# Mutating a minibinder against FliK

The target was the flagellar hook-length control protein FliK from Pseudomonadota.

Target sequence: GNESADPATRAWRARFTLNVEPAGPVHALITLSGDKTFVRMWAERPATAQQLRDGVAELSQALARAELKPGDILVREGTPPQPAPPR

Starting binder sequence: SIRKINLTIDIEVLSDEGIIKFVIPEPEDGGWMDLTVNFPKSEKDLKRMKREVRDQIYEQLDDKGRKIVKYKQKVTLKKNRLRIEIEMEVEEVN

Backbone model:
């Protein structure tokens, strides 16, 4: 088959790390896949992770304001896993 | 009082699409900041992108009544990867 023509993998991905007190480090992986934007976030401090989880509806609104279509949004405590090698 | 903020952004473009839009948490308000990055294809584009990133951050913080008192930006571009490292100091609202 021809796997190289998958539109869902022809986009971009962005990572950011924001570090500011009292939130502590927050990491994100944002992937554009097809017409949807998928967000994974990790907050190293548990209180920050909970605040982000509590604000998921507001996150969806922020994505829409940025002209993105929200896909799955995941918020975890900790640090991100090692990224997969680029393809 | 002054609050230090470190923001590192690492973008990998997997196609010829060059406009990256994402949202960043604003630590003090619990809100979100929008950022649009035009992936540069020339030195002129790179200078414009650097300015546009900075201007977006200044504008959105100013809209929230926050003042940036120090701003440093380092940009590294290699092939399809762009790294933007930002260190800033922002006046507390208190």
């Amino acid at each position: 088959g021809n796997e190289s023509a998958d539109p869902a993998t022809r986009a971009w991905r962005a990572r950011f790390t924001l570090n500011v007190e009292p939130a502590g480090p927050v990491h994100a992986l944002i992937t554009l896949s097809g017409d949807k934007t998928f967000v994974r976030m990790w907050a190293e401090r548990p209180a920050t992770a909970q605040q982000l989880r509590d604000g998921v509806a507001e996150l969806s609104q922020a994505l829409a304001r940025a002209e993105l279509k929200p896909g799955d949004i995941l918020v975890r405590e900790g640090t991100p896993p090692q990224p997969a090698p680029p393809r | 009082s002054i609050r230090k903020i470190n923001l590192t952004i690492d973008i990998e473009v997997l196609s010829d699409e060059g406009i990256i839009k994402f949202v960043i948490p604003e630590p003090e308000d619990g809100g979100w900041m929008d950022l649009t990055v035009n992936f540069p294809k020339s030195e002129k584009d790179l200078k414009r992108m650097k300015r546009e990133v900075r201007d977006q951050i200044y504008e959105q913080l100013d809209d929230k009544g926050r003042k940036i008192v120090k701003y440093k930006q380092k940009v590294t571009l290699k092939k399809n990867r762009l790294r933007i490292e930002i260190e800033m100091e922002v006046e507390e609202v208190n």

All structures, and all gains, losses and unchanged outcomes, were computational estimates rather than measurements.

## 1. E12->N

With E12->N, the design was expected to be a much weaker binder than its parent, the starting sequence. Binder E12, in the first strand, had made a backbone hydrogen bond and a salt bridge with target R13. The mutant could not be placed reliably, perhaps because neutral asparagine cannot replace that charge pairing.

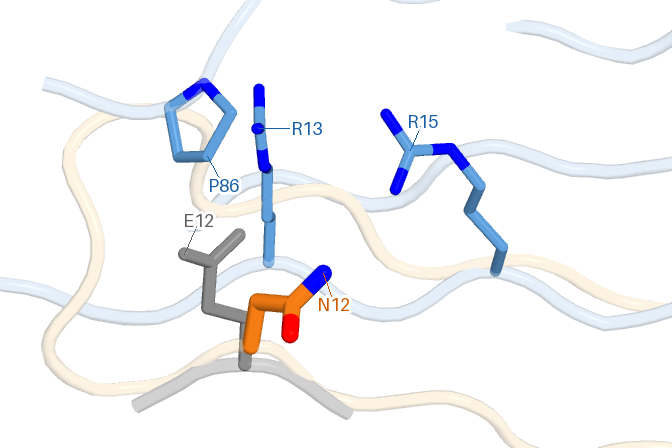
E12->N overlaid on the parent's pose, with the old side chain gray, the new one orange, and target R13, R15 and P86 blue. These views use one predicted model apiece and draw its polar contacts as dashes; the text counts only contacts that most of the models share.

## 2. L7->R

L7->R was predicted to give a much weaker binder. Binder L7 had rested against target F16 and L18, and no dependable complex emerged without it. Arginine probably brought an unwelcome charge to this nonpolar patch.

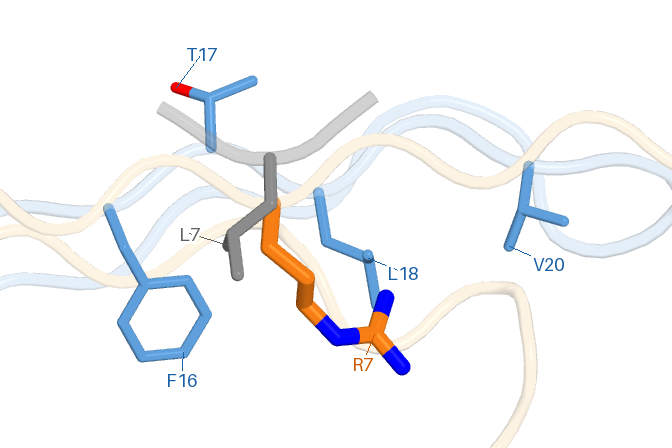
L7->R overlaid on the parent's pose, near target F16, T17, L18 and V20.

## 3. N6->L + T8->L + I11->V + V23->T

A much weaker binder was expected from N6->L + T8->L + I11->V + V23->T. Binder N6 and T8 had paired through their backbones with target N19 and T17, while I11 made little contact. Binder V23 had met the target's helical L59, A62 and L63, which may suit polar threonine poorly. The new placement was uncertain, and no single mutation could be blamed.

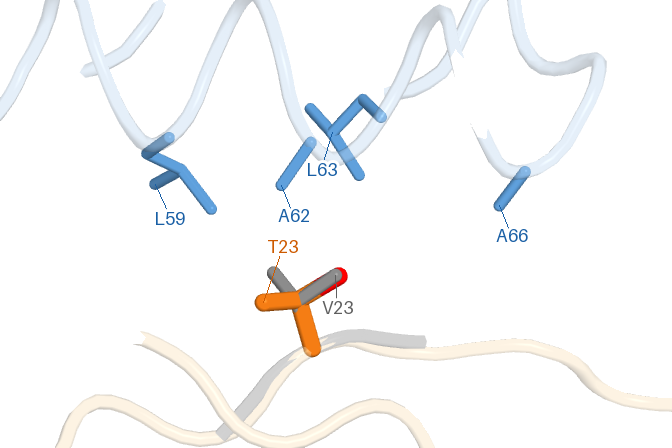
V23->T beside target L59, A62, L63 and A66.

## 4. I9->M + K21->W

The I9->M + K21->W design was expected to be a far weaker binder. Binder I9 had only grazed the target, whereas K21 had formed a salt bridge with target E67 and leaned on L68. Trading that charge for a bulky ring may explain the lack of a convincing complex, though neither mutation was tested alone.

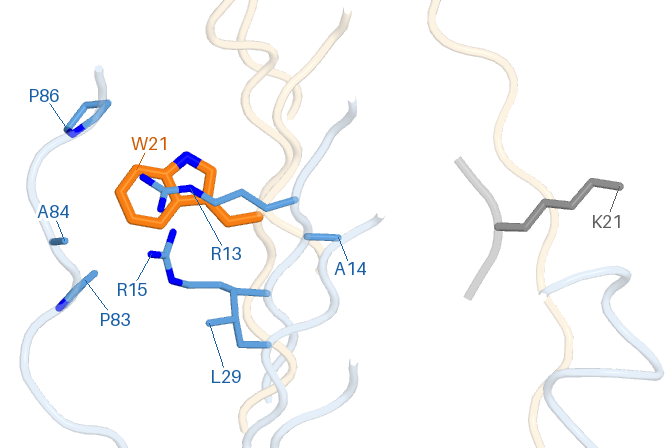
K21->W overlaid on the parent's pose, with target residues including R13, A14, R15 and L29.

## 5. K4->M + E12->W

K4->M + E12->W yielded a much weaker predicted binder, with no reliable placement. Binder K4 had scarcely reached target N19 and V20. As in design 1, replacing E12 removed the charge partner of target R13, making that the likelier cause.

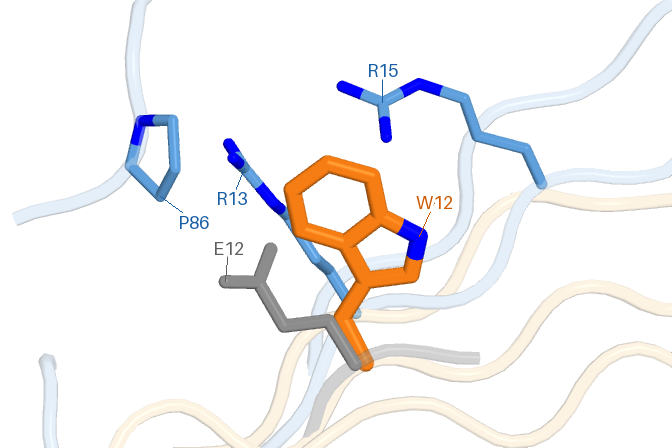
E12->W overlaid on the parent's pose, near target R13, R15 and P86.

## 6. S15->G

S15->G was expected to make a stronger binder, and this design became the parent. In the binder loop after the first strand, serine had only brushed target R10 and A11. Glycine formed a backbone hydrogen bond with A11, plausibly because it can adopt backbone angles that are difficult for other residues.

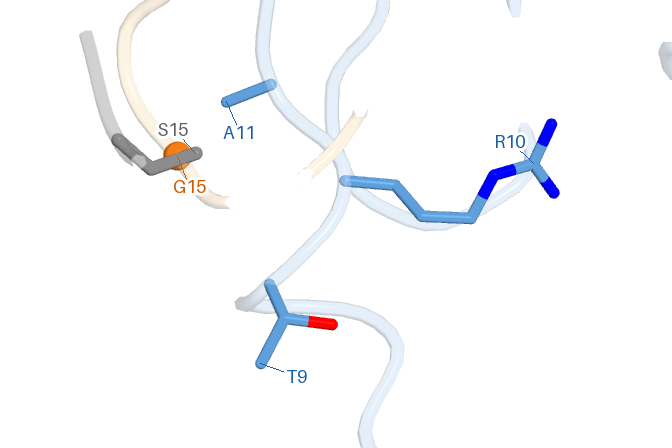
S15->G beside target T9, R10 and A11.

## 7. I9->D + E17->A

With I9->D + E17->A, the prediction was a far weaker binder. Binder E17 had lain against target R10 and W12 and formed a salt bridge with R10, which alanine cannot do. Aspartate at binder position 9 may also have put a charge near target F16. The mutant's position was unresolved, and the two effects could not be separated.

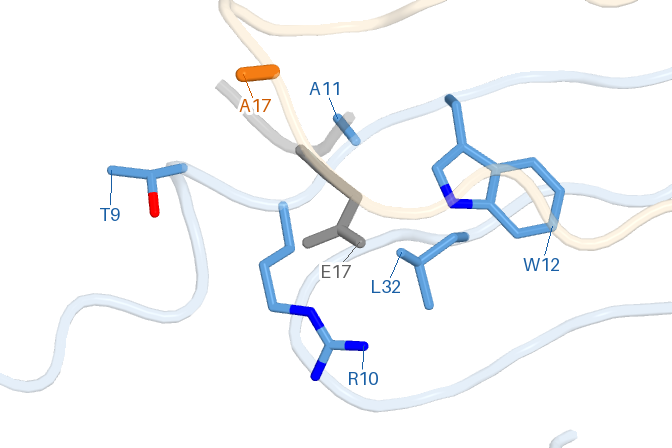
E17->A overlaid on the parent's pose, with target residues including R10 and W12.

## 8. R3->Y + I11->L + E17->D + G65->N

The R3->Y + I11->L + E17->D + G65->N design was expected to be a stronger binder, and all four mutations were carried forward. Binder L11 settled against target A14, which isoleucine had hardly reached, and binder F22 also gained contact with A14.

Binder Y3 stayed on target V20 but lost arginine's hydrogen bond to the E21 backbone. Binder D17 still touched target R10, without the salt bridge or the W12 contact, and binder position 65 made no lasting contact either way. Closer packing around target A14 may have outweighed the losses.

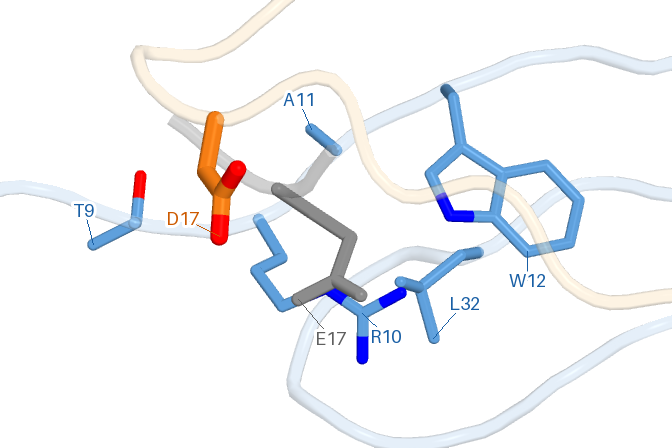
E17->D beside target T9, R10, A11, W12 and L32.

## 9. W32->I + Q60->R

W32->I + Q60->R was predicted to produce a much weaker binder. Binder W32, in the third strand, had spanned target M41, L52, E58, L59 and A62, while binder Q60 had no persistent contact. Isoleucine was probably too small to cover that surface, although the mutation was not isolated and the complex was uncertain.

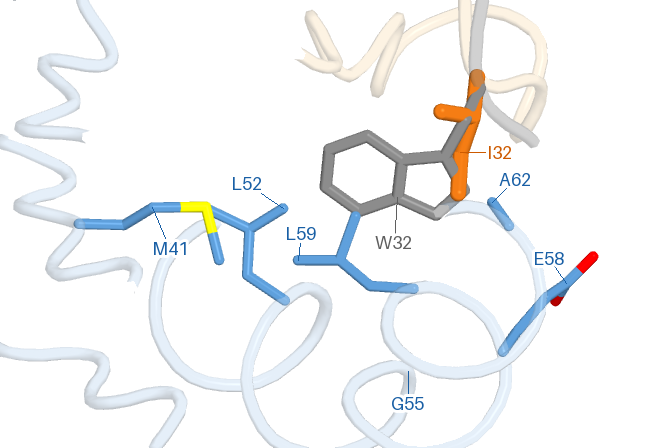
W32->I among target M41, L52, G55, E58, L59 and A62.

## 10. L7->F

A weaker binder was expected from L7->F. Phenylalanine touched target F16 and L18 just as leucine had, so the contacts did not explain the decline. Together with design 2, this suggested that shape mattered here as well as hydrophobicity.

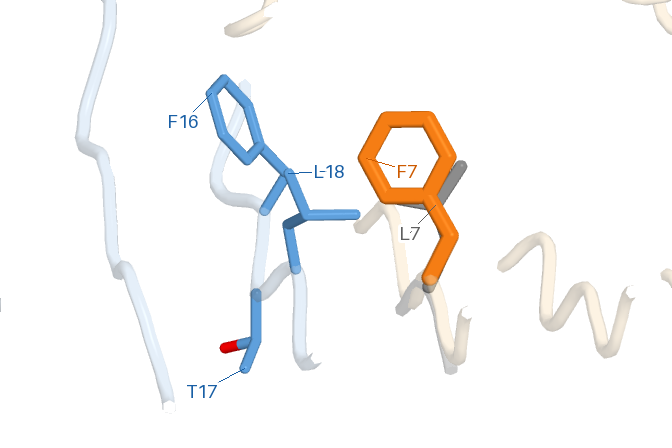
L7->F beside target F16, T17 and L18.

## 11. I5->V + I20->K

The I5->V + I20->K design was expected to be a much weaker binder and had no trustworthy placement. Binder I5 had contacted target V20, and binder I20 had sat against target W12. Shortening one side chain or charging the other could each have disrupted nonpolar packing.

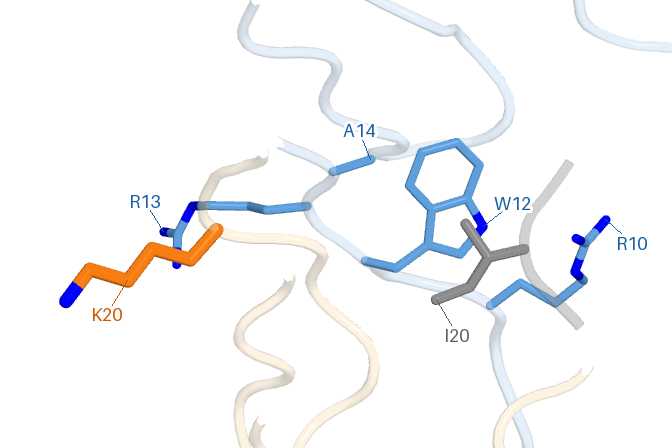
I20->K overlaid on the parent's pose, near target R10, W12, R13 and A14.

## 12. D34->I + K78->G

D34->I + K78->G gave a stronger predicted binder, which became the parent. Binder D34 had only skimmed target A62 and A66, whereas isoleucine packed against A66. A nonpolar side chain plausibly suited these helical alanines better than a carboxylate. Binder position 78 had no steady contact before or after, but an indirect contribution remained possible.

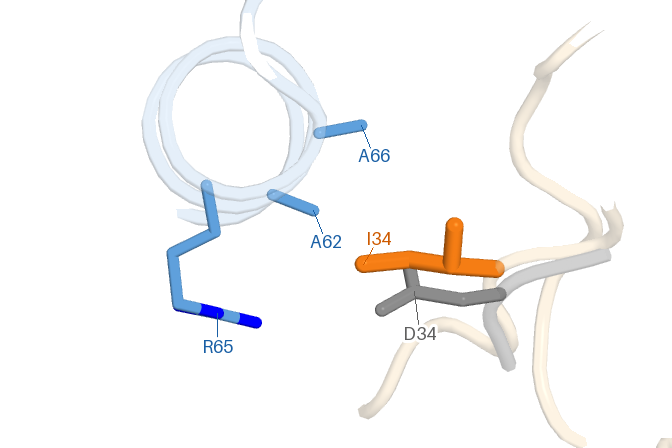
D34->I beside target A62, R65 and A66.

## 13. K4->Q + L14->Q

With K4->Q + L14->Q, the design was expected to be a weaker binder. Binder position 4 remained peripheral. Binder Q14 kept the backbone hydrogen bond and packing with target A11 but lost leucine's contacts with W12 and R13, suggesting that this loop benefited from a hydrophobic side chain.

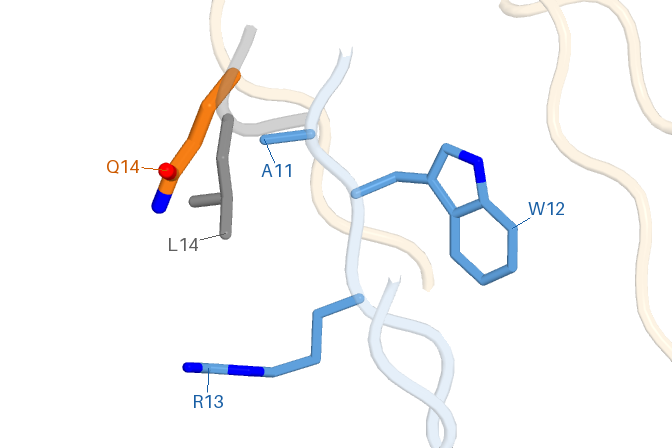
L14->Q beside target A11, W12 and R13.

## 14. L11->I

The reversion L11->I was predicted to make a weaker binder. Leucine's packing against target A14 gave way to glancing contact with R13 and A14. This isolated one mutation from design 8 and supported its contribution. Leucine branches farther from the backbone than isoleucine, which may have improved its fit.

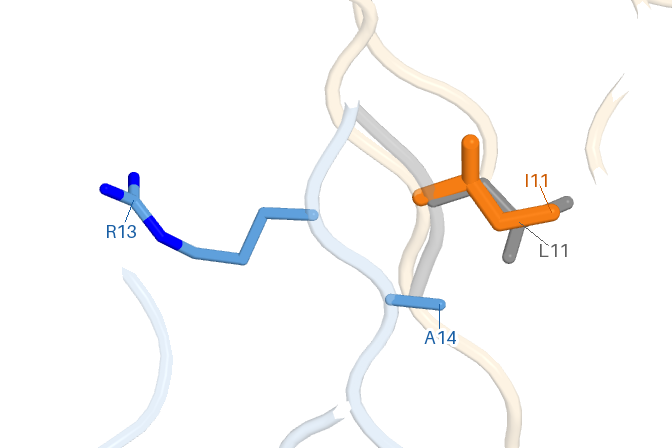
L11->I beside target R13 and A14.

## 15. P25->M

The P25->M design was expected to be about as strong a binder as the parent, which was retained. Methionine kept proline's contacts with target F16, L18 and L52 and added V26, while binder I34 reached target R65. However, binder F22 lost target F16, and binder V23 lost target L59. The gains and losses may have cancelled.

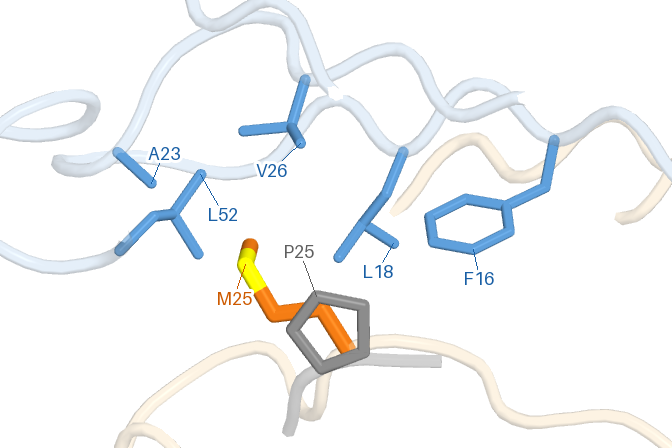
P25->M among target F16, L18, A23, V26 and L52.

## 16. L7->D + I20->Y

A far weaker binder was predicted for L7->D + I20->Y. Binder D7 retained target L18 but lost F16, and binder F22 lost target I30. Tyrosine at binder position 20 still met target W12. A charge at position 7 was the more likely culprit, consistent with design 2.

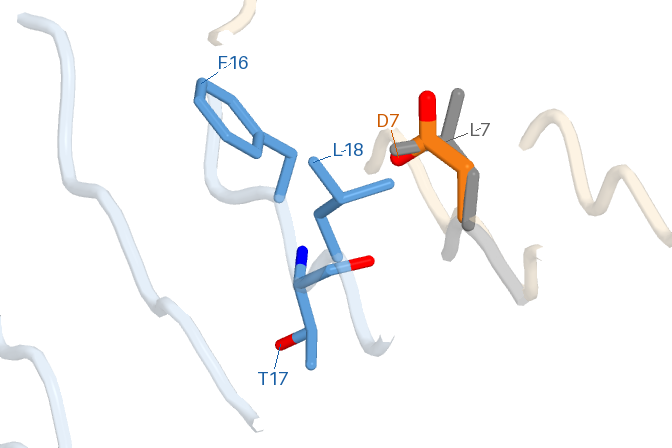
L7->D beside target F16, T17 and L18.

## 17. D17->L

D17->L was expected to result in a much weaker binder. Binder D17 had rested against target R10, whereas leucine made no lasting contact. An acidic side chain probably helped hold this loop near the arginine, which also fitted the alanine result in design 7.

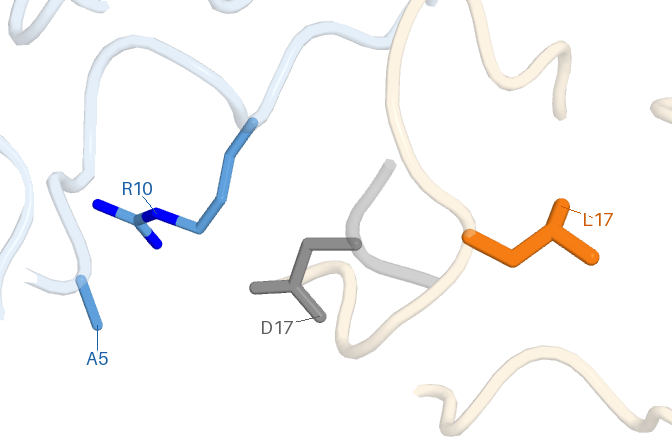
D17->L with target A5 and R10.

## Final design

Design 12 was the best overall and was expected to be a much stronger binder than the start. It carried R3->Y + I11->L + S15->G + E17->D + D34->I + G65->N + K78->G.

Final binder sequence: SIYKINLTIDLEVLGDDGIIKFVIPEPEDGGWMILTVNFPKSEKDLKRMKREVRDQIYEQLDDKNRKIVKYKQKVTLGKNRLRIEIEMEVEEVN

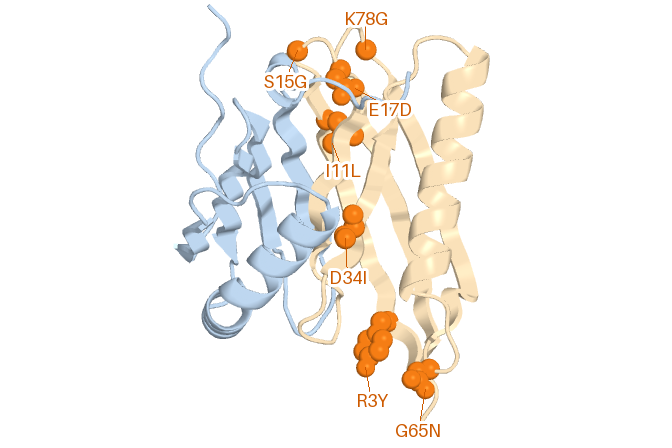
The whole final complex, with the target pale blue, the binder pale orange and side chains that differ from the start as orange spheres.

## What FliK wanted from a binder

The predictions favored backbone pairing along the target's R13 to N19 strand through binder N6, T8, D10 and E12. Binder L14, G15 and D16 extended this pairing to target A11 and T9, with glycine preferred over serine at 15.

Nonpolar side chains carried most of the remaining interface. Leucine was favored at binder positions 7, 11 and probably 14, facing target F16 and L18, A14, and W12 respectively. Binder I20, F22, V23, I24 and P25 covered hydrophobic residues on the target's strands and helices, with methionine tolerated at 25. The helical side appeared to suit a large aromatic at binder position 32 and an aliphatic residue at 34.

The predictions also favored acidic residues at binder positions 12 and 17, opposite target R13 and R10. They disfavored removing those acids, or putting a charge or phenylalanine at 7. On evidence from combined mutations only, they also argued against shrinking binder W32, replacing K21 with tryptophan, or making positions 14, 20 and 23 polar.